Researcher: This site on the UPF0102 protein FD169_7, from Bacillota, mixes hydrophobic side chains with charged groups and exposed backbone. How can an antibody cover it while compensating the polar groups for the water they lose?

The target is: MNKQALGQRGEVLACDYLRSTGHHIVCTNYRTRRGEIDIIAIKDGVLTFVEVKYRTDLELGHPAEAITKSKLSKFRITVLEYLQQKEIPAFSDMKFDAITILEYPGQPPQLELFEHILGP

The starting Fv is: VH: EVQLQQSGAELVRPGASVKLSCTASGFDIIDYSMHWVKQRPEQGLEWIGRIIPFFGLTRYAPKFQDKATITADTSSNTAYLQLSSLTSEDTAVYYCTRSNGTKGAAIDYWGQGTTLTVSS VL: DIQMTQTTSSLSASLGDRVTISCRASQDIYNAVNWYQQKPDGTVKLLIYYTSRLHSGVPSRFSGSGSGTDYSLTISNLEQEDIATYFCQQSLGAVFTFGGGTKLEIK

This is the structural model for those sequences.
Amino acid sequence: MNKQALGQRGEVLACDYLRSTGHHIVCTNYRTRRGEIDIIAIKDGVLTFVEVKYRTDLELGHPAEAITKSKLSKFRITVLEYLQQKEIPAFSDMKFDAITILEYPGQPPQLELFEHILGP
Amino acid sequence: EVQLQQSGAELVRPGASVKLSCTASGFDIIDYSMHWVKQRPEQGLEWIGRIIPFFGLTRYAPKFQDKATITADTSSNTAYLQLSSLTSEDTAVYYCTRSNGTKGAAIDYWGQGTTLTVSS
Amino acid sequence: DIQMTQTTSSLSASLGDRVTISCRASQDIYNAVNWYQQKPDGTVKLLIYYTSRLHSGVPSRFSGSGSGTDYSLTISNLEQEDIATYFCQQSLGAVFTFGGGTKLEIK
């Protein structure tokens, strides 16, 4: 399975997980010239921006540990660009999460949610 | 542990301005939303507004849009409420609060309150 | 703005009683209701969020229910420490609003 197909499967699995926890998917693969956001969802008035990491090997480490200052700046700008769009849902608060997906052949996928991944 | 430590009581004259502060410990305000709530003597709670420090995004209740300015300094982990053109109607206790998105938009931690007295 | 109304401003009850505090929204708020306790010393704590979800560390004798425009907080087996003012709050709109509060007193 090529990288594009793995990315698409990861996003499908992440969206299904988010829906199963009561989220409404607002959009996927939001892209601008300055950055990208894998999933934008809303639940209970909270607008959630999600990064999806699909893996076929076990690996240690927090999803946010590799985020550079440059990646944070691009993410910030991309979110601000999204918020200027005319048809975004009403929201009271925002949240930044990661979903990791570990899938071995012949086994069901294992998903883990990491909340609030943007911090020191 | 999560704590919100607010600045001390203020006695000010009508027409002046005041800036109240709220320093967080046990979490970084850049990862959350910070809110301010007003309570006049023998009265209920009024939401003033909030800031999302990561984006610098503010929102105010309509009655406070020309009265209050909410700012944040992520380097000192401090949120601020500035009140202008003070009158006796501004005499109240002011609470600094937090929301984190995992409990919807609920306010999950409250500071001890700062008493402001506007007196001639 | 979405208005929240607590028509009962004060309520008297005996220790061990079951007490229900009501809150009405001016429009459907889709369960986006939170409940706060303010002790006589001014300390404010979250009790219940999103209608019925118990905040960590809150005793199980507190519960919430409702839908649409009508919501309530119930305290079972009332204790002395439950003397406080209770506020409902909506978080659906861009502007948060609180109910006027219900002061709970022990007979």

Modeller: We can work through that one mutation at a time. All structures and binding changes here are computed predictions rather than observations. Each design is compared with the template, the best design so far, and numbering is sequential along each chain rather than following an antibody scheme.

Researcher: What does heavy F55K, in CDR-H2, do?

Modeller: It is strongly disfavored by the calculation. Heavy Phe55 lies against target Arg76, Val79, Leu80, Met94 and Phe96. The lysine design has no reliable pose, but putting a charge in this largely nonpolar patch is probably costly.

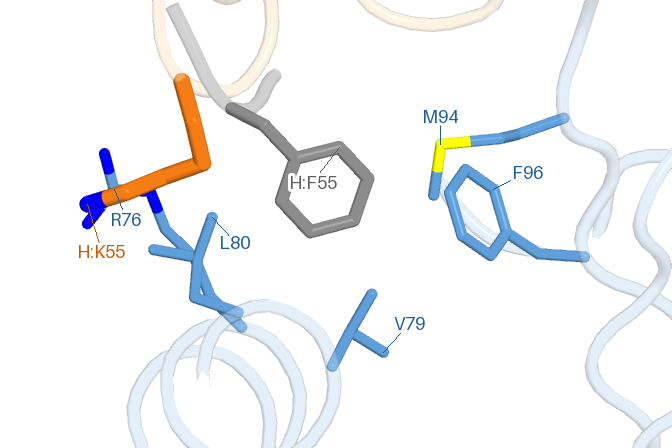
Heavy F55K overlaid on the template pose, with the old side chain gray, the new one orange, and target Arg76, Val79, Leu80, Met94 and Phe96 blue. Throughout, dashed lines are the polar contacts of just the one model drawn; the discussion ignores those that don't recur across predictions.

Researcher: And next door, heavy F54N?

Modeller: Predicted affinity is far lower. Heavy Phe54 contacts target Phe75, Arg76 and Leu118, and its backbone hydrogen-bonds to that arginine. The variant cannot be placed confidently; a small polar amide presumably cannot replace the ring's hydrophobic surface.

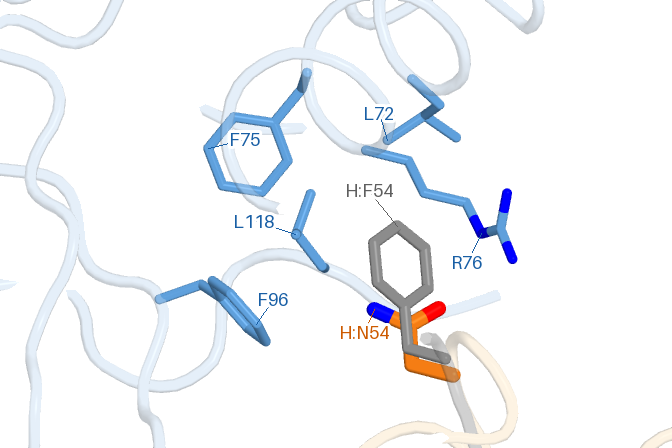
Heavy F54N overlaid on the template pose, among target Leu72, Phe75, Arg76, Phe96 and Leu118.

Researcher: What about heavy G104L, in CDR-H3?

Modeller: The modelled interface deteriorates sharply. Heavy Gly104 only grazes target Asp44 and Val46. Leucine may be too bulky for the space, although there is no dependable pose to confirm that.

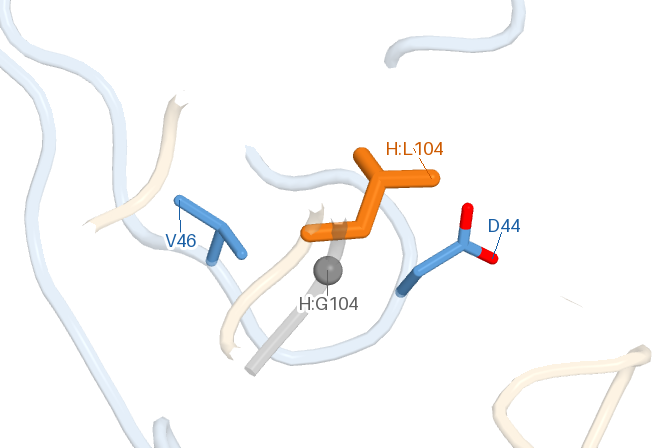
Heavy G104L beside target Asp44 and Val46.

Researcher: And heavy G104A?

Modeller: The modelled interface improves greatly, and this becomes the template. Heavy Ala104 rests against target Asp44. Nearby, heavy Asn100 gains a hydrogen bond to target His116, and heavy Thr102 gains bonds to target Glu115 and His116. A methyl group may fill a gap too small for leucine while steadying a loop that glycine leaves flexible.

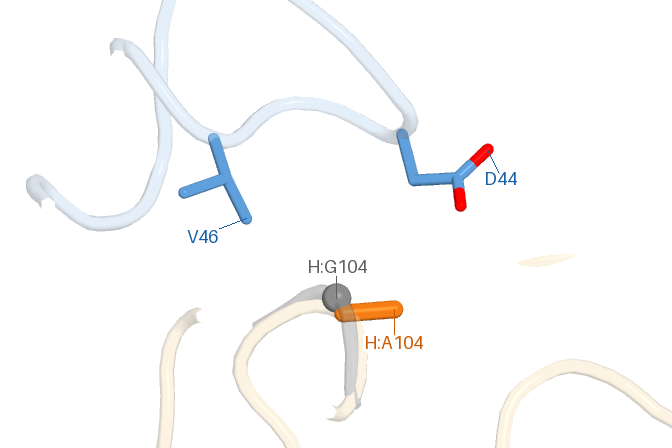
Heavy G104A beside target Asp44 and Val46.

Researcher: How does light R53Y, in CDR-L2, fare?

Modeller: It is predicted to be very harmful. Light Arg53 forms a salt bridge with target Asp44, whereas the neutral tyrosine finds no lasting contact. Heavy Asn100 also loses its bond to target His116. Heavy Arg59 gains a hydrogen bond to the backbone of target Phe91, apparently too little to compensate.

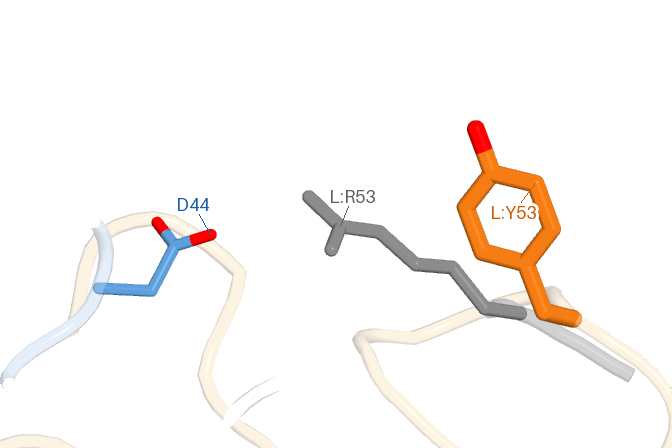
Light R53Y with target Asp44.

Researcher: What happens with heavy D31N, in CDR-H1?

Modeller: Predicted affinity is higher, so the mutation joins G104A in the template. Heavy Asp31 hydrogen-bonds to the backbone of target Leu118 and Gly119, and through its own backbone to target His116. Asparagine bonds to the backbone of target His116, Ile117 and Leu118 and retains the packing there. Its amide both donates and accepts hydrogen bonds, which probably suits exposed backbone better than a carboxylate does. Heavy Phe54 also reaches target Phe96, while heavy Asp28 loses its packing against target Gly119.

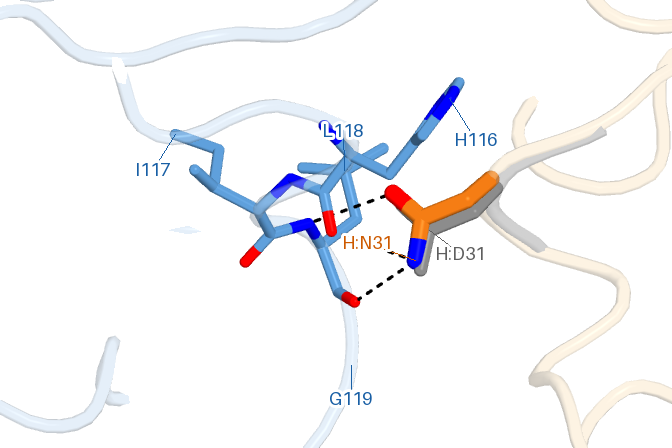
Heavy D31N along target His116, Ile117, Leu118 and Gly119.

Researcher: What about heavy S99K, in CDR-H3?

Modeller: The modelled interaction gets much weaker. Heavy Ser99 hydrogen-bonds to target Asp93. Lysine might seem a natural partner for that acid, but no trustworthy pose emerges, perhaps because the long side chain cannot fit where a hydroxyl does.

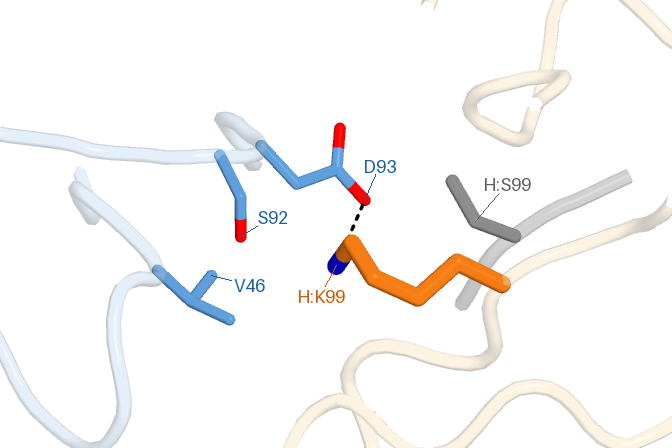
Heavy S99K near target Val46, Ser92 and Asp93.

Researcher: And heavy S99P?

Modeller: The calculation disfavors it. Proline has no hydrogen-bond donor and only brushes target Asp93, while heavy Ala105 loses contact with target Ser92. Together with the lysine result, this suggests the position needs a small donor.

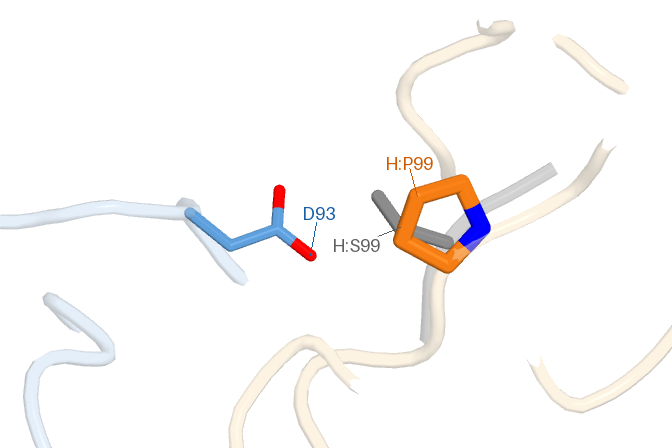
Heavy S99P with target Asp93.

Researcher: What does heavy N31T do?

Modeller: Predicted affinity is lower, so asparagine stays. Threonine touches target Leu118 and bonds through its own backbone to target His116, but the amide's bonds along the target backbone disappear, plausibly because threonine has less reach. Packing is also lost between heavy Ile30 and target Leu118, and between heavy Phe54 and target Phe96. Target His116 trades its bond with heavy Thr102 for one with the backbone of heavy Gly101.

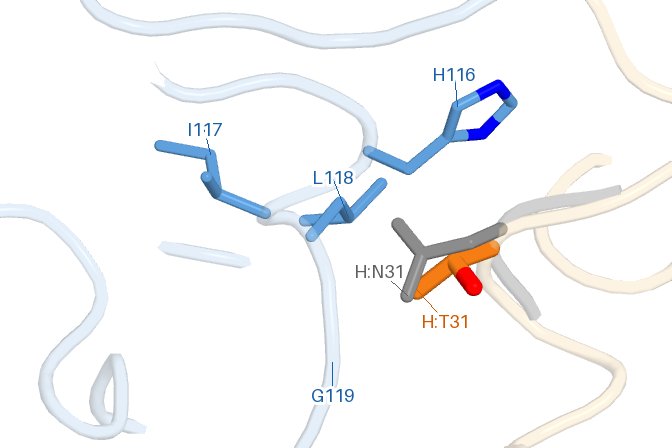
Heavy N31T along target His116, Ile117, Leu118 and Gly119.

Researcher: In the same loop, how does heavy S33K fare?

Modeller: It is heavily disfavored by the calculation. Heavy Ser33 is another hydrogen-bond partner of target Asp93. The variant's pose is uncertain, but here too the cost of lysine's length may outweigh any attraction between the charges.

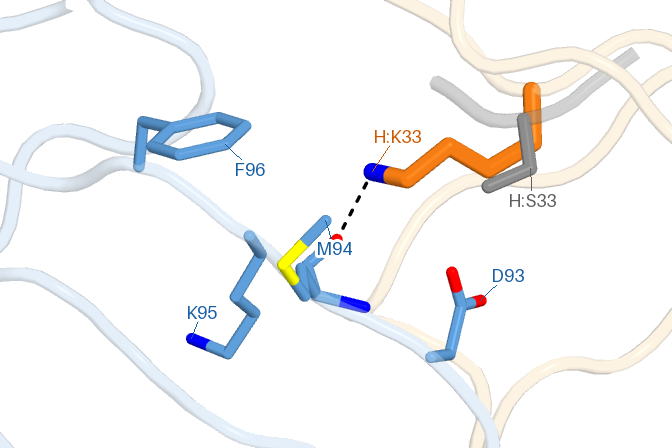
Heavy S33K near target Asp93, Met94, Lys95 and Phe96.

Researcher: And heavy D28N, also in CDR-H1?

Modeller: It is predicted to be harmless but no real help, and the template stays. Heavy Asp28 skims target Leu118, Gly119 and Pro120, and asparagine remains similarly peripheral, so the charge seems to matter little. Heavy Phe54 loses its contact with target Phe96 at no evident cost.

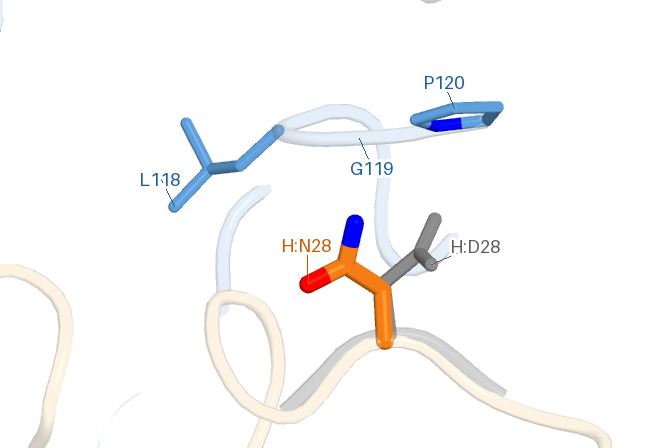
Heavy D28N near target Leu118, Gly119 and Pro120.

Researcher: What about heavy N100H, in CDR-H3?

Modeller: The modelled interface deteriorates severely. Heavy Asn100 hydrogen-bonds to target His116. A larger imidazole ring may not reproduce the amide's geometry, though without a credible pose that remains a guess.

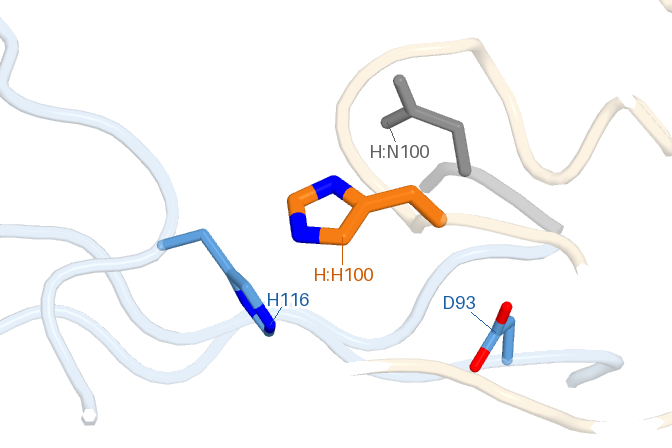
Heavy N100H with target Asp93 and His116.

Researcher: Back in CDR-H2, what does heavy F55L do?

Modeller: The modelled interaction gets stronger, and the template takes on this mutation. Leucine keeps the backbone hydrogen bond to target Arg76 and the packing against target Val79, Leu80 and Met94. It gives up the ring's packing against target Arg76 and Phe96, while heavy Leu57 gains contact with target Leu80. The contacts alone do not clearly explain the gain; a smaller side chain that is still hydrophobic may let the loop settle better.

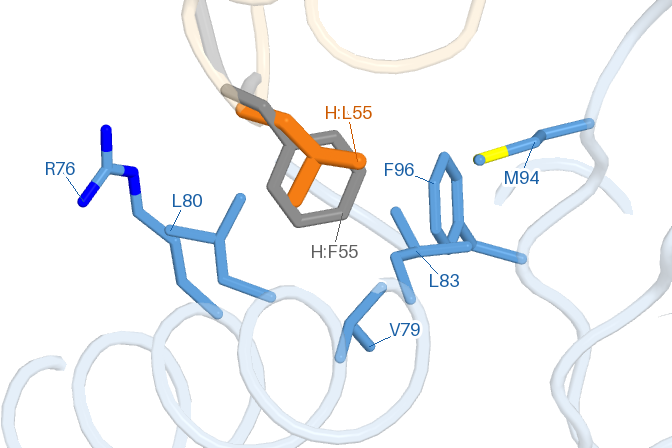
Heavy F55L among target Arg76, Val79, Leu80, Leu83, Met94 and Phe96.

Researcher: How does heavy D28M fare?

Modeller: Predicted affinity is essentially unchanged, so aspartate stays. The faint contacts with the target's end dwindle to a graze of target Pro120. As with asparagine, the side chain seems too far out to contribute.

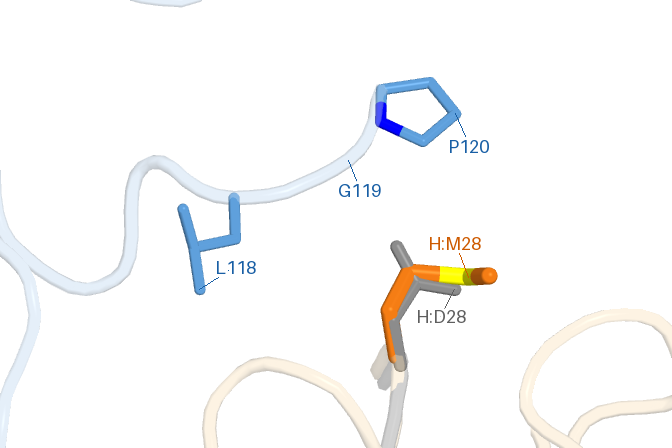
Heavy D28M near target Leu118, Gly119 and Pro120.

Researcher: And heavy T102Y, in CDR-H3?

Modeller: It is predicted to be harmful. Heavy Thr102 hydrogen-bonds to target Glu115 and His116. Tyrosine spreads over target Lys95, Asp97, Glu115 and His116, bonding to that aspartate and to the histidine's backbone, and heavy Tyr32 gains a bond to the same histidine. However, heavy Asn31 loses its bonds to the backbone of target His116 and Ile117, and heavy Leu57 comes away from target Leu80. The large ring seems to make its contacts at the expense of more useful ones.

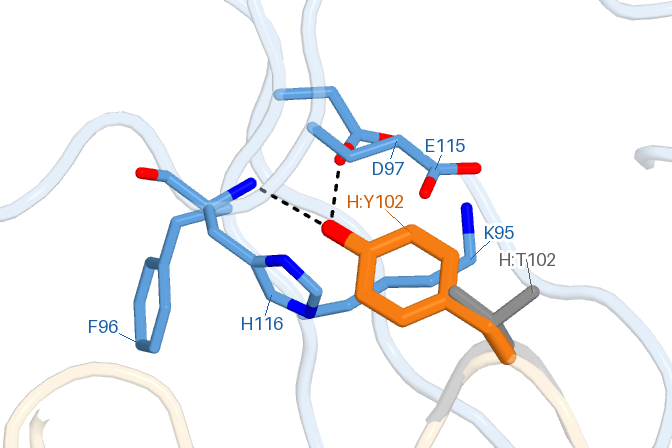
Heavy T102Y with target Lys95, Phe96, Asp97, Glu115 and His116.

Researcher: What happens with heavy L55Q?

Modeller: Predicted affinity falls steeply. Heavy Leu55 sits against target Val79, Leu80 and Met94, and the glutamine design yields no convincing pose. As with lysine, burying a polar group against these side chains is the likely problem.

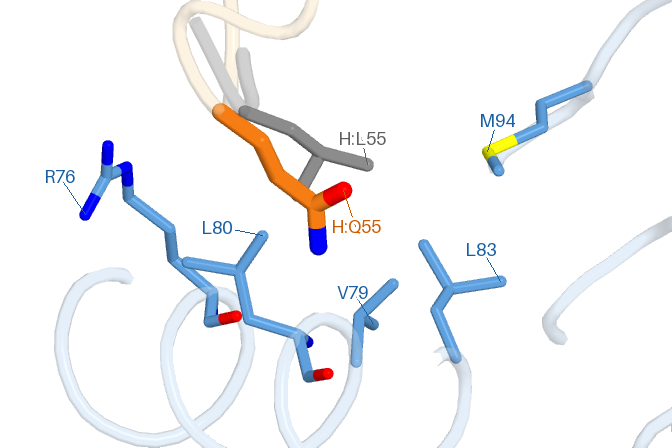
Heavy L55Q overlaid on the template pose, among target Arg76, Val79, Leu80, Leu83 and Met94.

Researcher: Which design comes out best overall?

Modeller: The one carrying heavy G104A, D31N and F55L, with the light chain unchanged. Its predicted affinity is far higher than that of the starting Fv.

Its sequence is: VH: EVQLQQSGAELVRPGASVKLSCTASGFDIINYSMHWVKQRPEQGLEWIGRIIPFLGLTRYAPKFQDKATITADTSSNTAYLQLSSLTSEDTAVYYCTRSNGTKAAAIDYWGQGTTLTVSS VL: DIQMTQTTSSLSASLGDRVTISCRASQDIYNAVNWYQQKPDGTVKLLIYYTSRLHSGVPSRFSGSGSGTDYSLTISNLEQEDIATYFCQQSLGAVFTFGGGTKLEIK

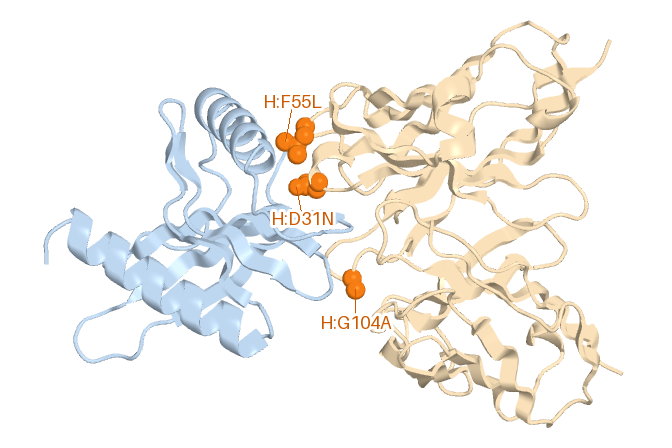
The whole final complex, with the target pale blue, the binder pale orange, and the side chains changed by heavy D31N, F55L and G104A as orange spheres.

Researcher: So what does this target want from a binder?

Modeller: The predictions favor hydrophobic CDR-H2 side chains against the target's helix and its neighbors. Heavy Phe54 covers target Leu72, Phe75, Arg76, Phe96 and Leu118, while at heavy position 55 leucine is preferred to phenylalanine against target Val79, Leu80 and Met94.

Elsewhere they favor compact hydrogen-bonding groups: heavy Asn31 along the backbone of target His116 to Leu118, heavy Ser33 and Ser99 at target Asp93, heavy Asn100 at target His116, and heavy Thr102 at target Glu115 and His116. Near target Asp44, they favor the positive charge of light Arg53, and alanine over glycine or leucine at heavy position 104. Heavy position 28 appears tolerant.

They disfavor polar replacements at heavy positions 54 and 55, lysine in place of either serine, and bulky side chains at heavy positions 100, 102 and 104. Giving up the amide of heavy Asn31, the hydroxyl of heavy Ser99 or the salt bridge of light Arg53 is also predicted to weaken binding.